# Nanobody substitutions against a DUF302 domain-containing protein

The target is a DUF302 domain-containing protein from a Tissierellia bacterium.

Target sequence: MNIIYEKTTDKSVAQAIESVKAELKKREFGVLFELDMKAKLQEHDLELNGHAVIMDVCNPKQAQKVLNESLSVGYFLPCKIAVFSRDGKTTIGTLLPSELMEQMPGLDLKETAEAVEQVLRESVDAAANS

Starting nanobody, numbered sequentially rather than by an antibody scheme: EVQLVESGGGLVQPGGSLRLSCAASGSGYFFLIEAWYRQAPGKGRELVAGIVNYVNPFYADSVKGRFTISRDNAKNTLYLQMNSLRPEDTAVYYCAFLALDLRTTEAEAYWGQGTLVTVSS

Co-folded model of the target and the binder:
């Protein structure tokens, strides 16, 4: 099954990041941490062809609810939205693994994951199109 | 395709140790989750331990402090070090990888054939 959800946009990486933050905020999600992978790799004398920024995103109330039911869900949190560019094309994307997780017993959190994934899908769509 | 081959099972006395290995074959995959499961006779398959995104290990409560999961990136091999073994740890142990094919963007769980661990005096 395909678990990658991504959209292209004419925005710069910086504009796409700001749009993602704005769309998440409308949906009560925030960005906890932002990692610039090009800068991080350069700290280790490595080069990235293009640019990639990875954002850890979370709704604290939903995180509280799911972690109170099972602390092991914390191994999959926080969710990520990535913004990357190569060859002048900016892409906003995320993973939506909820159906895939049913293939591994003891990791079935489909109902809770689907609610989060709907917000991620909507935020990616809105950020790419705004 | 991913192929998973477990090894290292056997007969051991209570309090003993074993190290299981799971050799993974296949190129062009990102492994979202790498896990060990076990199935005792007459019981369902249960999660024992796993690694999320190559870096974040987690354990079932029943094995915490006794079992250690690890991986060797160069050999593409997942390990389960099992210490202080108990008769209730007797089971067939399976490795399972939730693998993303980076070429097709398709993802799927792959399972090994299992290796038997018997803990008996």
């Amino acid at each position: 099954m395909n678990i990658i959800y991504e959209k292209t946009t004419d925005k710069s990486v910086a504009q796409a990041i700001e749009s993602v933050k704005a769309e998440l905020k409308k949906r009560e999600f925030g960005v906890l941490f932002e990692l610039d992978m090009k800068a991080k790799l350069q700290e280790h004398d490595l080069e990235l062809n293009g640019h990639a920024v990875i954002m850890d995103v979370c709704n604290p109330k939903q995180a509280q609810k799911v972690l109170n039911e099972s602390l092991s869900v914390g191994y999959f949190l926080p969710c990520k939205i990535a913004v990357f560019s190569r060859d002048g094309k900016t892409t906003i994307g995320t993973l939506l693994p909820s159906e895939l997780m049913e293939q591994m017993p003891g990791l079935d959190l489909k109902e809770t994951a689907e609610a989060v994934e709907q917000v991620l899908r909507e935020s990616v769509d809105a950020a790419a199109n705004s | 395709e991913v192929q998973l081959v477990e090894s290292g099972g056997g007969l051991v006395q209570p309090g003993g140790s074993l190290r299981l290995s799971c050799a993974a074959s296949g190129s062009g995959y990102f492994f979202l989750i790498e896990a060990w499961y076990r199935q005792a006779p007459g019981k369902g398959r249960e999660l024992v331990a796993g690694i999320v995104n190559y870096v974040n290990p987690f354990y079932a409560d029943s094995v915490k402090g006794r079992f250690t999961i690890s991986r060797d990136n160069a050999k593409n091999t997942l390990y389960l070090q099992m210490n202080s073994l108990r008769p209730e740890d007797t089971a067939v142990y399976y490795c399972a990888f939730l693998a993303l094919d980076l070429r097709t963007t398709e993802a799927e769980a792959y399972w090994g054939q299992g290796t038997l661990v018997t803990v008996s005096s």

All structures and changes in binding described here come from computation, and none has been measured.

## Acidic residues of CDR3

The first step, Glu106Asp in the binder's CDR3, gives a predicted loss in binding. Glu106 packs against the target's Met1 and Asn2 and hydrogen-bonds to their backbone, whereas the variant has no reliable modelled pose. Aspartate keeps the charge but is one methylene shorter, so reach may matter here. The starting sequence remains the working design.

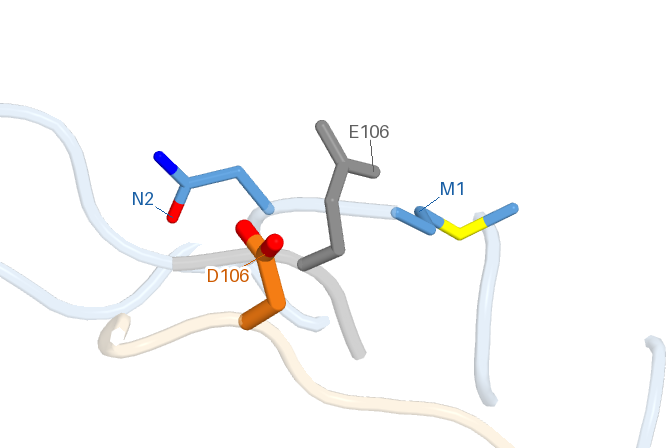
Glu106Asp beside target Met1 and Asn2, with the old side chain in gray, the new one in orange and target residues in blue. Each close-up shows one of several predicted models, with close polar atoms joined by dashes; the text counts only contacts that most of the models share.

Asp101Gly, also in CDR3, brings a predicted loss and is dropped. The binder's Asp101 has no steady contact with the target, yet the glycine variant cannot be placed with confidence. Contacts do not explain this result, although glycine's flexibility could loosen the loop.

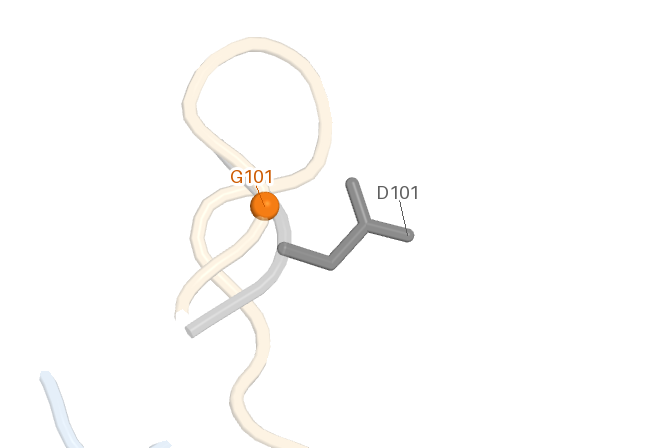
Asp101Gly, with no target residue near enough to be drawn.

## Around target Phe76 and Met104

Pairing Ile33Leu in CDR1 with Phe58Tyr in CDR2 leads to a predicted loss, and neither is kept. In the working design, Ile33 rests on the target's Phe76 and Met104, and Phe58 on its Tyr75. The variant's pose is uncertain. Leucine moves a branch point and tyrosine adds a hydroxyl, either of which could disturb a close hydrophobic fit, but their effects cannot be separated.

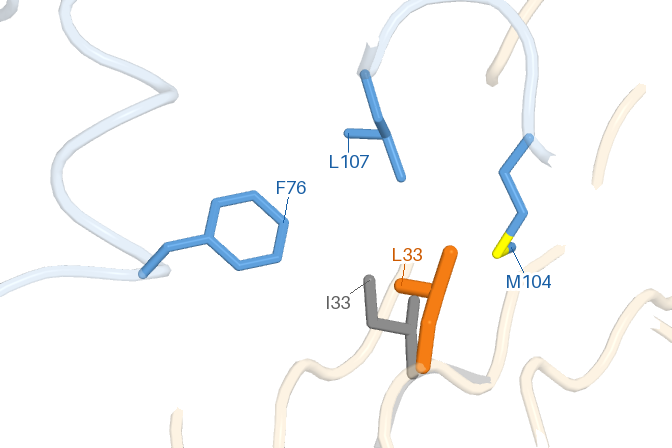
Ile33Leu with target Phe76, Met104 and Leu107, the variant laid onto the earlier design's pose.

For Ala96Ile, at the base of CDR3, the prediction is a loss. The binder's Ala96 only grazes target Met104, and with isoleucine no dependable pose emerges. The position may lack room for a larger, branched side chain, so alanine stays.

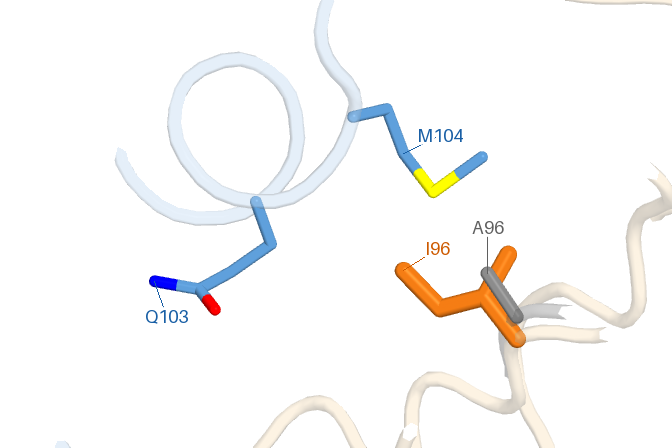
Ala96Ile near target Gln103 and Met104.

## CDR3 and the surrounding contacts

The next step combines Pro57Ala in CDR2 with Thr105Arg in CDR3, for a predicted gain. Binder residue 57 makes only slight contact with target Tyr75, before and after. Thr105 hydrogen-bonds to the target's Asn2 and packs on Ile4. Arg105 gives up that hydrogen bond, keeps the packing and forms a salt bridge with target Glu6. Elsewhere, the binder's Leu47 and Phe58 gain contact with target Leu107.

Arginine's long aliphatic stem and charged tip suit a strand that presents a hydrophobic residue near an acidic one. That is a plausible source of the gain, though this step does not isolate it. Both substitutions enter the working design.

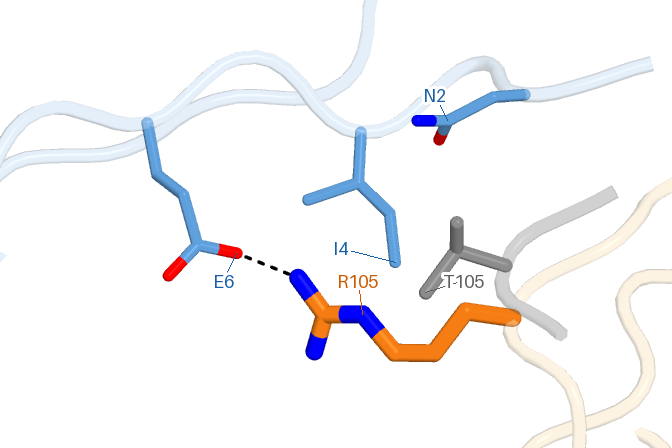
Thr105Arg with target Asn2, Ile4 and Glu6.

A large predicted loss follows Ala107Tyr in CDR3, which is discarded. The binder's Ala107 forms a backbone-to-backbone hydrogen bond with target Met1 and packs against target Ile3 and Leu100. The tyrosine variant has no trustworthy pose. Where two backbones lie this close, an aromatic ring probably cannot fit without pushing them apart.

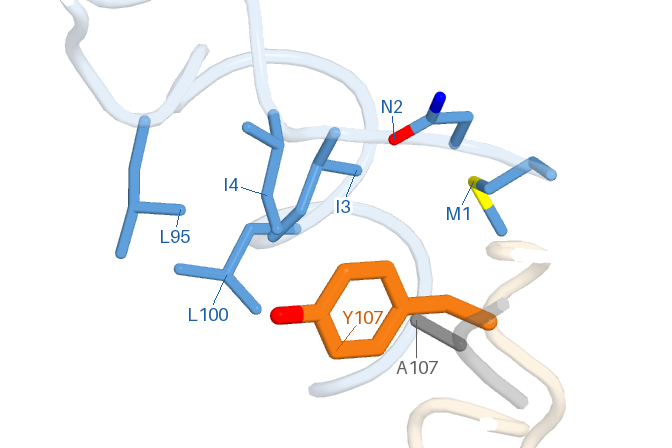
Ala107Tyr among target Met1, Asn2, Ile3, Ile4, Leu95 and Leu100.

Glu34Gln in CDR1 and Glu108Lys in CDR3 together yield a predicted gain, and both are carried forward. Binder residue 34 has no lasting target contact in either form, and residue 108 only brushes target Leu100 and Gln103 in both. New packing appears elsewhere, between binder Ile33 and target Met101, and between binder Leu100 and target Ile4. The pair makes the binder less negative, which might alter electrostatics or loop shape, but the substituted residues' own contacts do not account for the result.

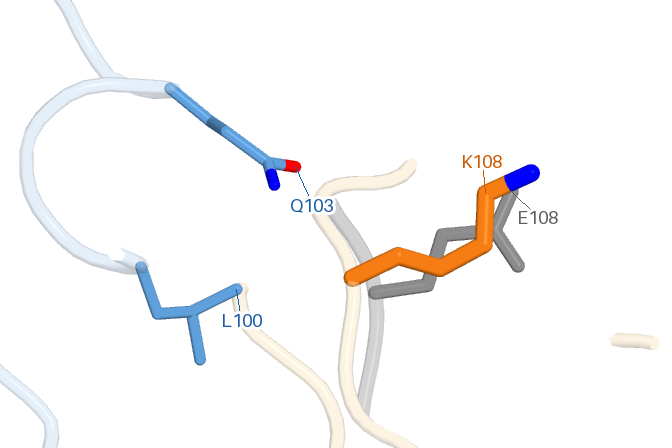
Glu108Lys near target Leu100 and Gln103.

## CDR1 and CDR3 near the target's helices

With Ile33Tyr in CDR1 and Glu106Ser in CDR3, the predicted loss is large, and the working design is unchanged. By now the binder's Ile33 packs against target Phe76, Met101 and Met104, while Glu106 hydrogen-bonds to the backbone of target Met1. The variant cannot be positioned reliably. Tyrosine may crowd the hydrophobic cluster and serine may fall short of the N-terminus, and either or both could be responsible.

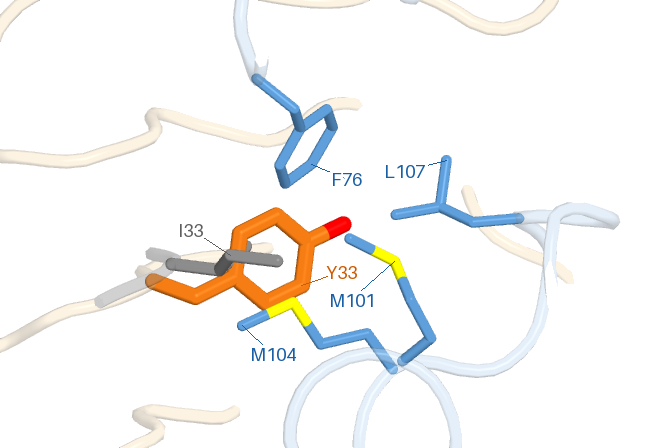
Ile33Tyr with target Phe76, Met101, Met104 and Leu107.

Leu32Asp, a single substitution in CDR1, produces a large predicted loss and is set aside. The binder's Leu32 packs on target Ile3, and the aspartate variant has no well-defined pose. A carboxylate placed against this nonpolar surface would probably shed water without finding a partner, while also giving up leucine's packing.

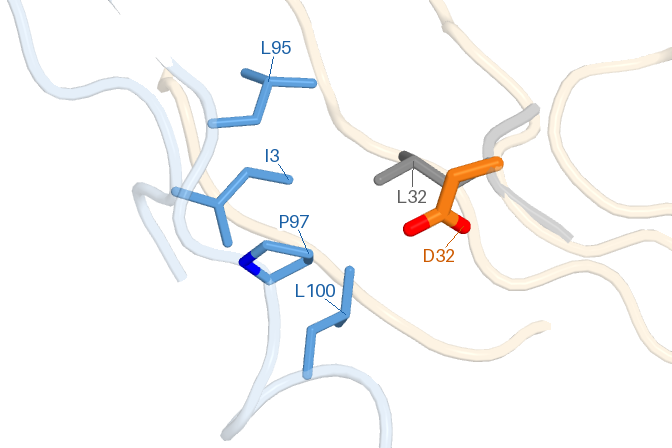
Leu32Asp with target Ile3, Leu95, Pro97 and Leu100, the variant laid onto the earlier design's pose.

The CDR3 pair Leu98Tyr and Leu100Trp results in a large predicted loss, so both leucines stay. Binder Leu98 lies against the target's Leu100, Met101 and Met104, and binder Leu100 against its Ile4. With the aromatic replacements, the model settles on no convincing arrangement. The rigid rings may be too bulky for the space, though the loss cannot be assigned to either one.

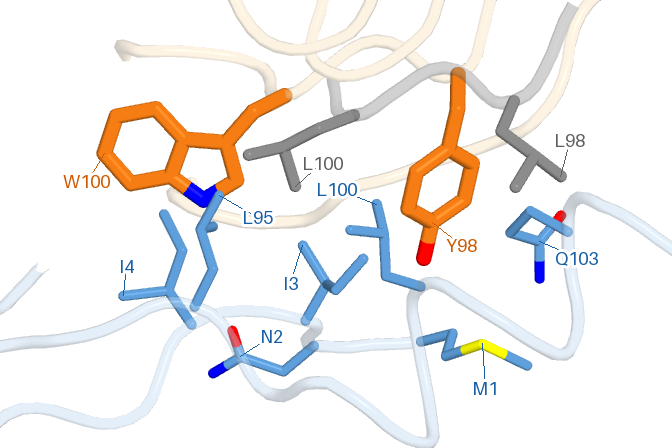
Leu98Tyr and Leu100Trp with target residues including Ile3, Ile4, Leu100 and Gln103.

Ala109Val in CDR3 gives a predicted gain and joins the working design. The binder's Ala109 packs on target Gln103 and shares a backbone hydrogen bond with it. Val109 lacks that bond but extends the packing to target Leu100 and Met104. Binder Ile33 also reaches target Leu107, and binder Tyr37 gains a hydrogen bond to the backbone of target Met104, while binder Ala107 loses contact with target Leu100. Valine's added methyl groups appear to fill hydrophobic space that alanine leaves open.

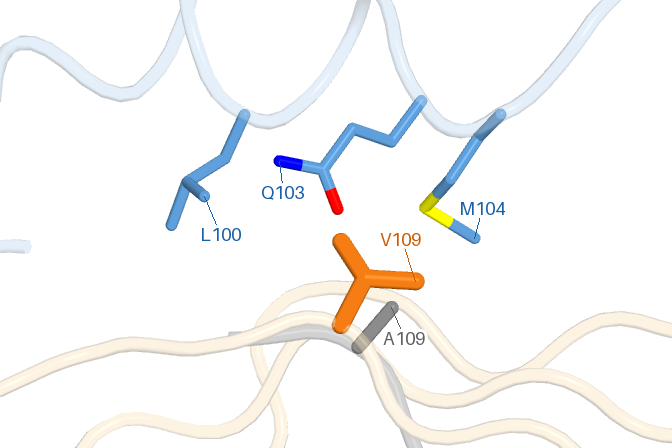
Ala109Val against target Leu100, Gln103 and Met104.

## The target's N-terminal segment

Glu106Asp is tried again on the current working design, with a large predicted loss, and is again rejected. The binder's Glu106 hydrogen-bonds to the backbone of target Met1 and Asn2, whereas Asp106 bonds only to Asn2 and the pose shifts. Binder Phe30 now meets target Met37, Lys40 and Leu41. In exchange, the binder loses the packing of Ile33 on target Leu107 and of Val52 on target Phe76, along with the bond from Tyr37 to target Met104. Both aspartate results suggest that glutamate's length helps hold the binder in place.

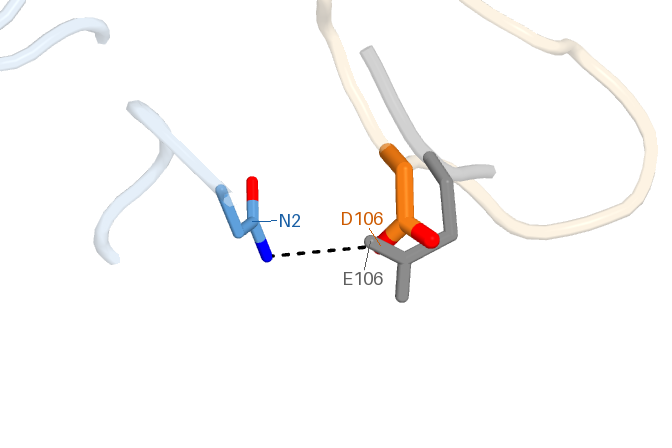
Glu106Asp with target Asn2, the old binder laid onto the new pose.

The outcome of Leu100His in the binder's CDR3 is a large predicted loss, and leucine is retained. Histidine packs on target Ile4 just as leucine does, so the differences lie elsewhere. Binder Leu98 loses target Met101 and Met104, binder Ile33 exchanges target Leu107 for target Leu100, and binder Arg105 picks up target Phe84. The flat, polar ring may reseat the loop at the expense of neighbouring hydrophobic packing.

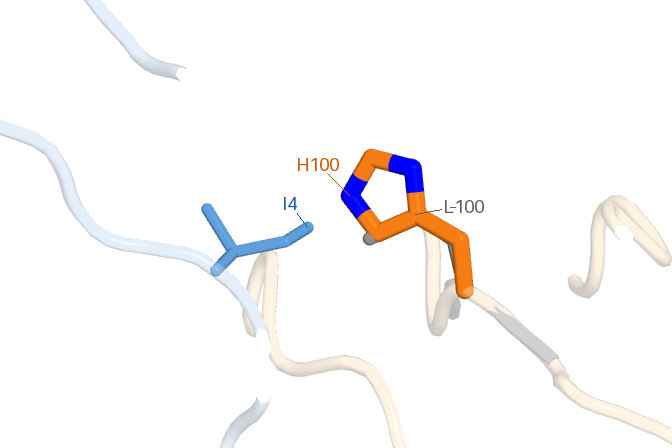
Leu100His with target Ile4, the old binder laid onto the new pose.

Arg105Tyr in CDR3 carries a large predicted loss and is not adopted. The binder's Arg105 packs on target Ile4 and pairs with target Glu6, while the tyrosine variant has no reliable pose. Tyrosine cannot form the salt bridge. Threonine supported a pose without it in the starting design, however, so the ring's bulk may also contribute.

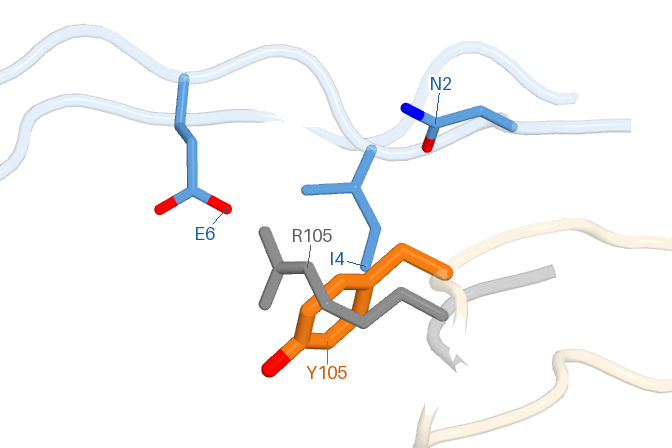
Arg105Tyr with target Asn2, Ile4 and Glu6, the variant laid onto the earlier design's pose.

## The target's loop from Met104 to Leu107

Ala35Ile in CDR1 delivers a predicted gain and is kept. The binder's Ala35 scarcely reaches target Met104, whereas Ile35 packs against both Met104 and target Leu107. The hydrogen bond from binder Tyr37 to the Met104 backbone is lost, but the added hydrophobic contact seems to outweigh it. The same alanine-to-isoleucine change near the same methionine gave a predicted loss at binder position 96, so proximity alone does not show that there is room.

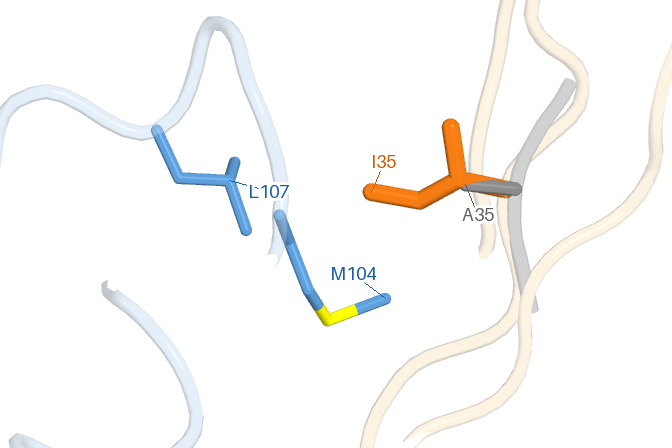
Ala35Ile against target Met104 and Leu107.

## What the predictions favor

The best design carries Glu34Gln, Ala35Ile, Pro57Ala, Thr105Arg, Glu108Lys and Ala109Val. It shows a large predicted gain over the start, and its interface is modelled with moderate confidence.

Final sequence: EVQLVESGGGLVQPGGSLRLSCAASGSGYFFLIQIWYRQAPGKGRELVAGIVNYVNAFYADSVKGRFTISRDNAKNTLYLQMNSLRPEDTAVYYCAFLALDLRTREAKVYWGQGTLVTVSS

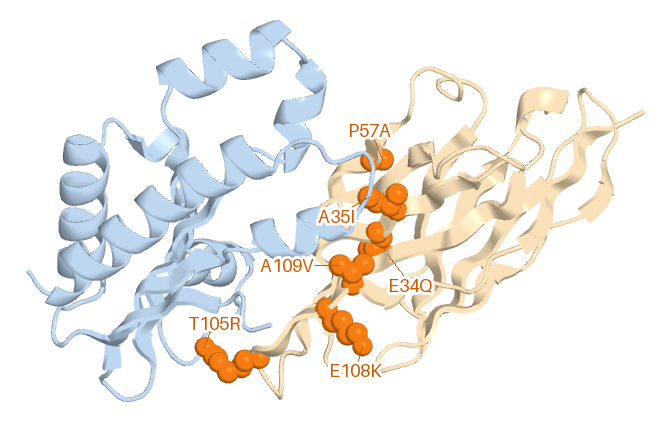
The whole final complex, with the target in pale blue, the binder in pale orange and the side chains that differ from the start as orange spheres.

On the target's hydrophobic surface around Leu100, Met101, Met104 and Leu107, the predictions favor aliphatic side chains, supplied by the binder's Ile33, Ile35, Leu98 and Val109. Binder Leu32 covers target Ile3, Leu95 and Pro97. In CDR2, Val52, Asn56 and Phe58 meet the target's Tyr75 and Phe76, while framework residues Tyr37, Leu47 and Trp111 cover the target's loop from Met104 to Leu107.

Along the target's N-terminal segment, the favored binder residues are a glutamate at 106 to reach the Met1 backbone, a small alanine at 107 to allow backbone pairing, a leucine at 100 against Ile4 and an arginine at 105 to pair with Glu6.

The predictions argue against a charge at binder position 32, added bulk at 96 or 107, histidine at 100, glycine at 101, tyrosine at 105 and a shorter acid at 106. Aromatic replacements at 33, 98 and 100 also fare poorly, though only in paired substitutions. Overall, the modelled interface favors aliphatic additions where space remains, as at binder positions 35 and 109, with the CDR3 hold on the target's N-terminus left intact.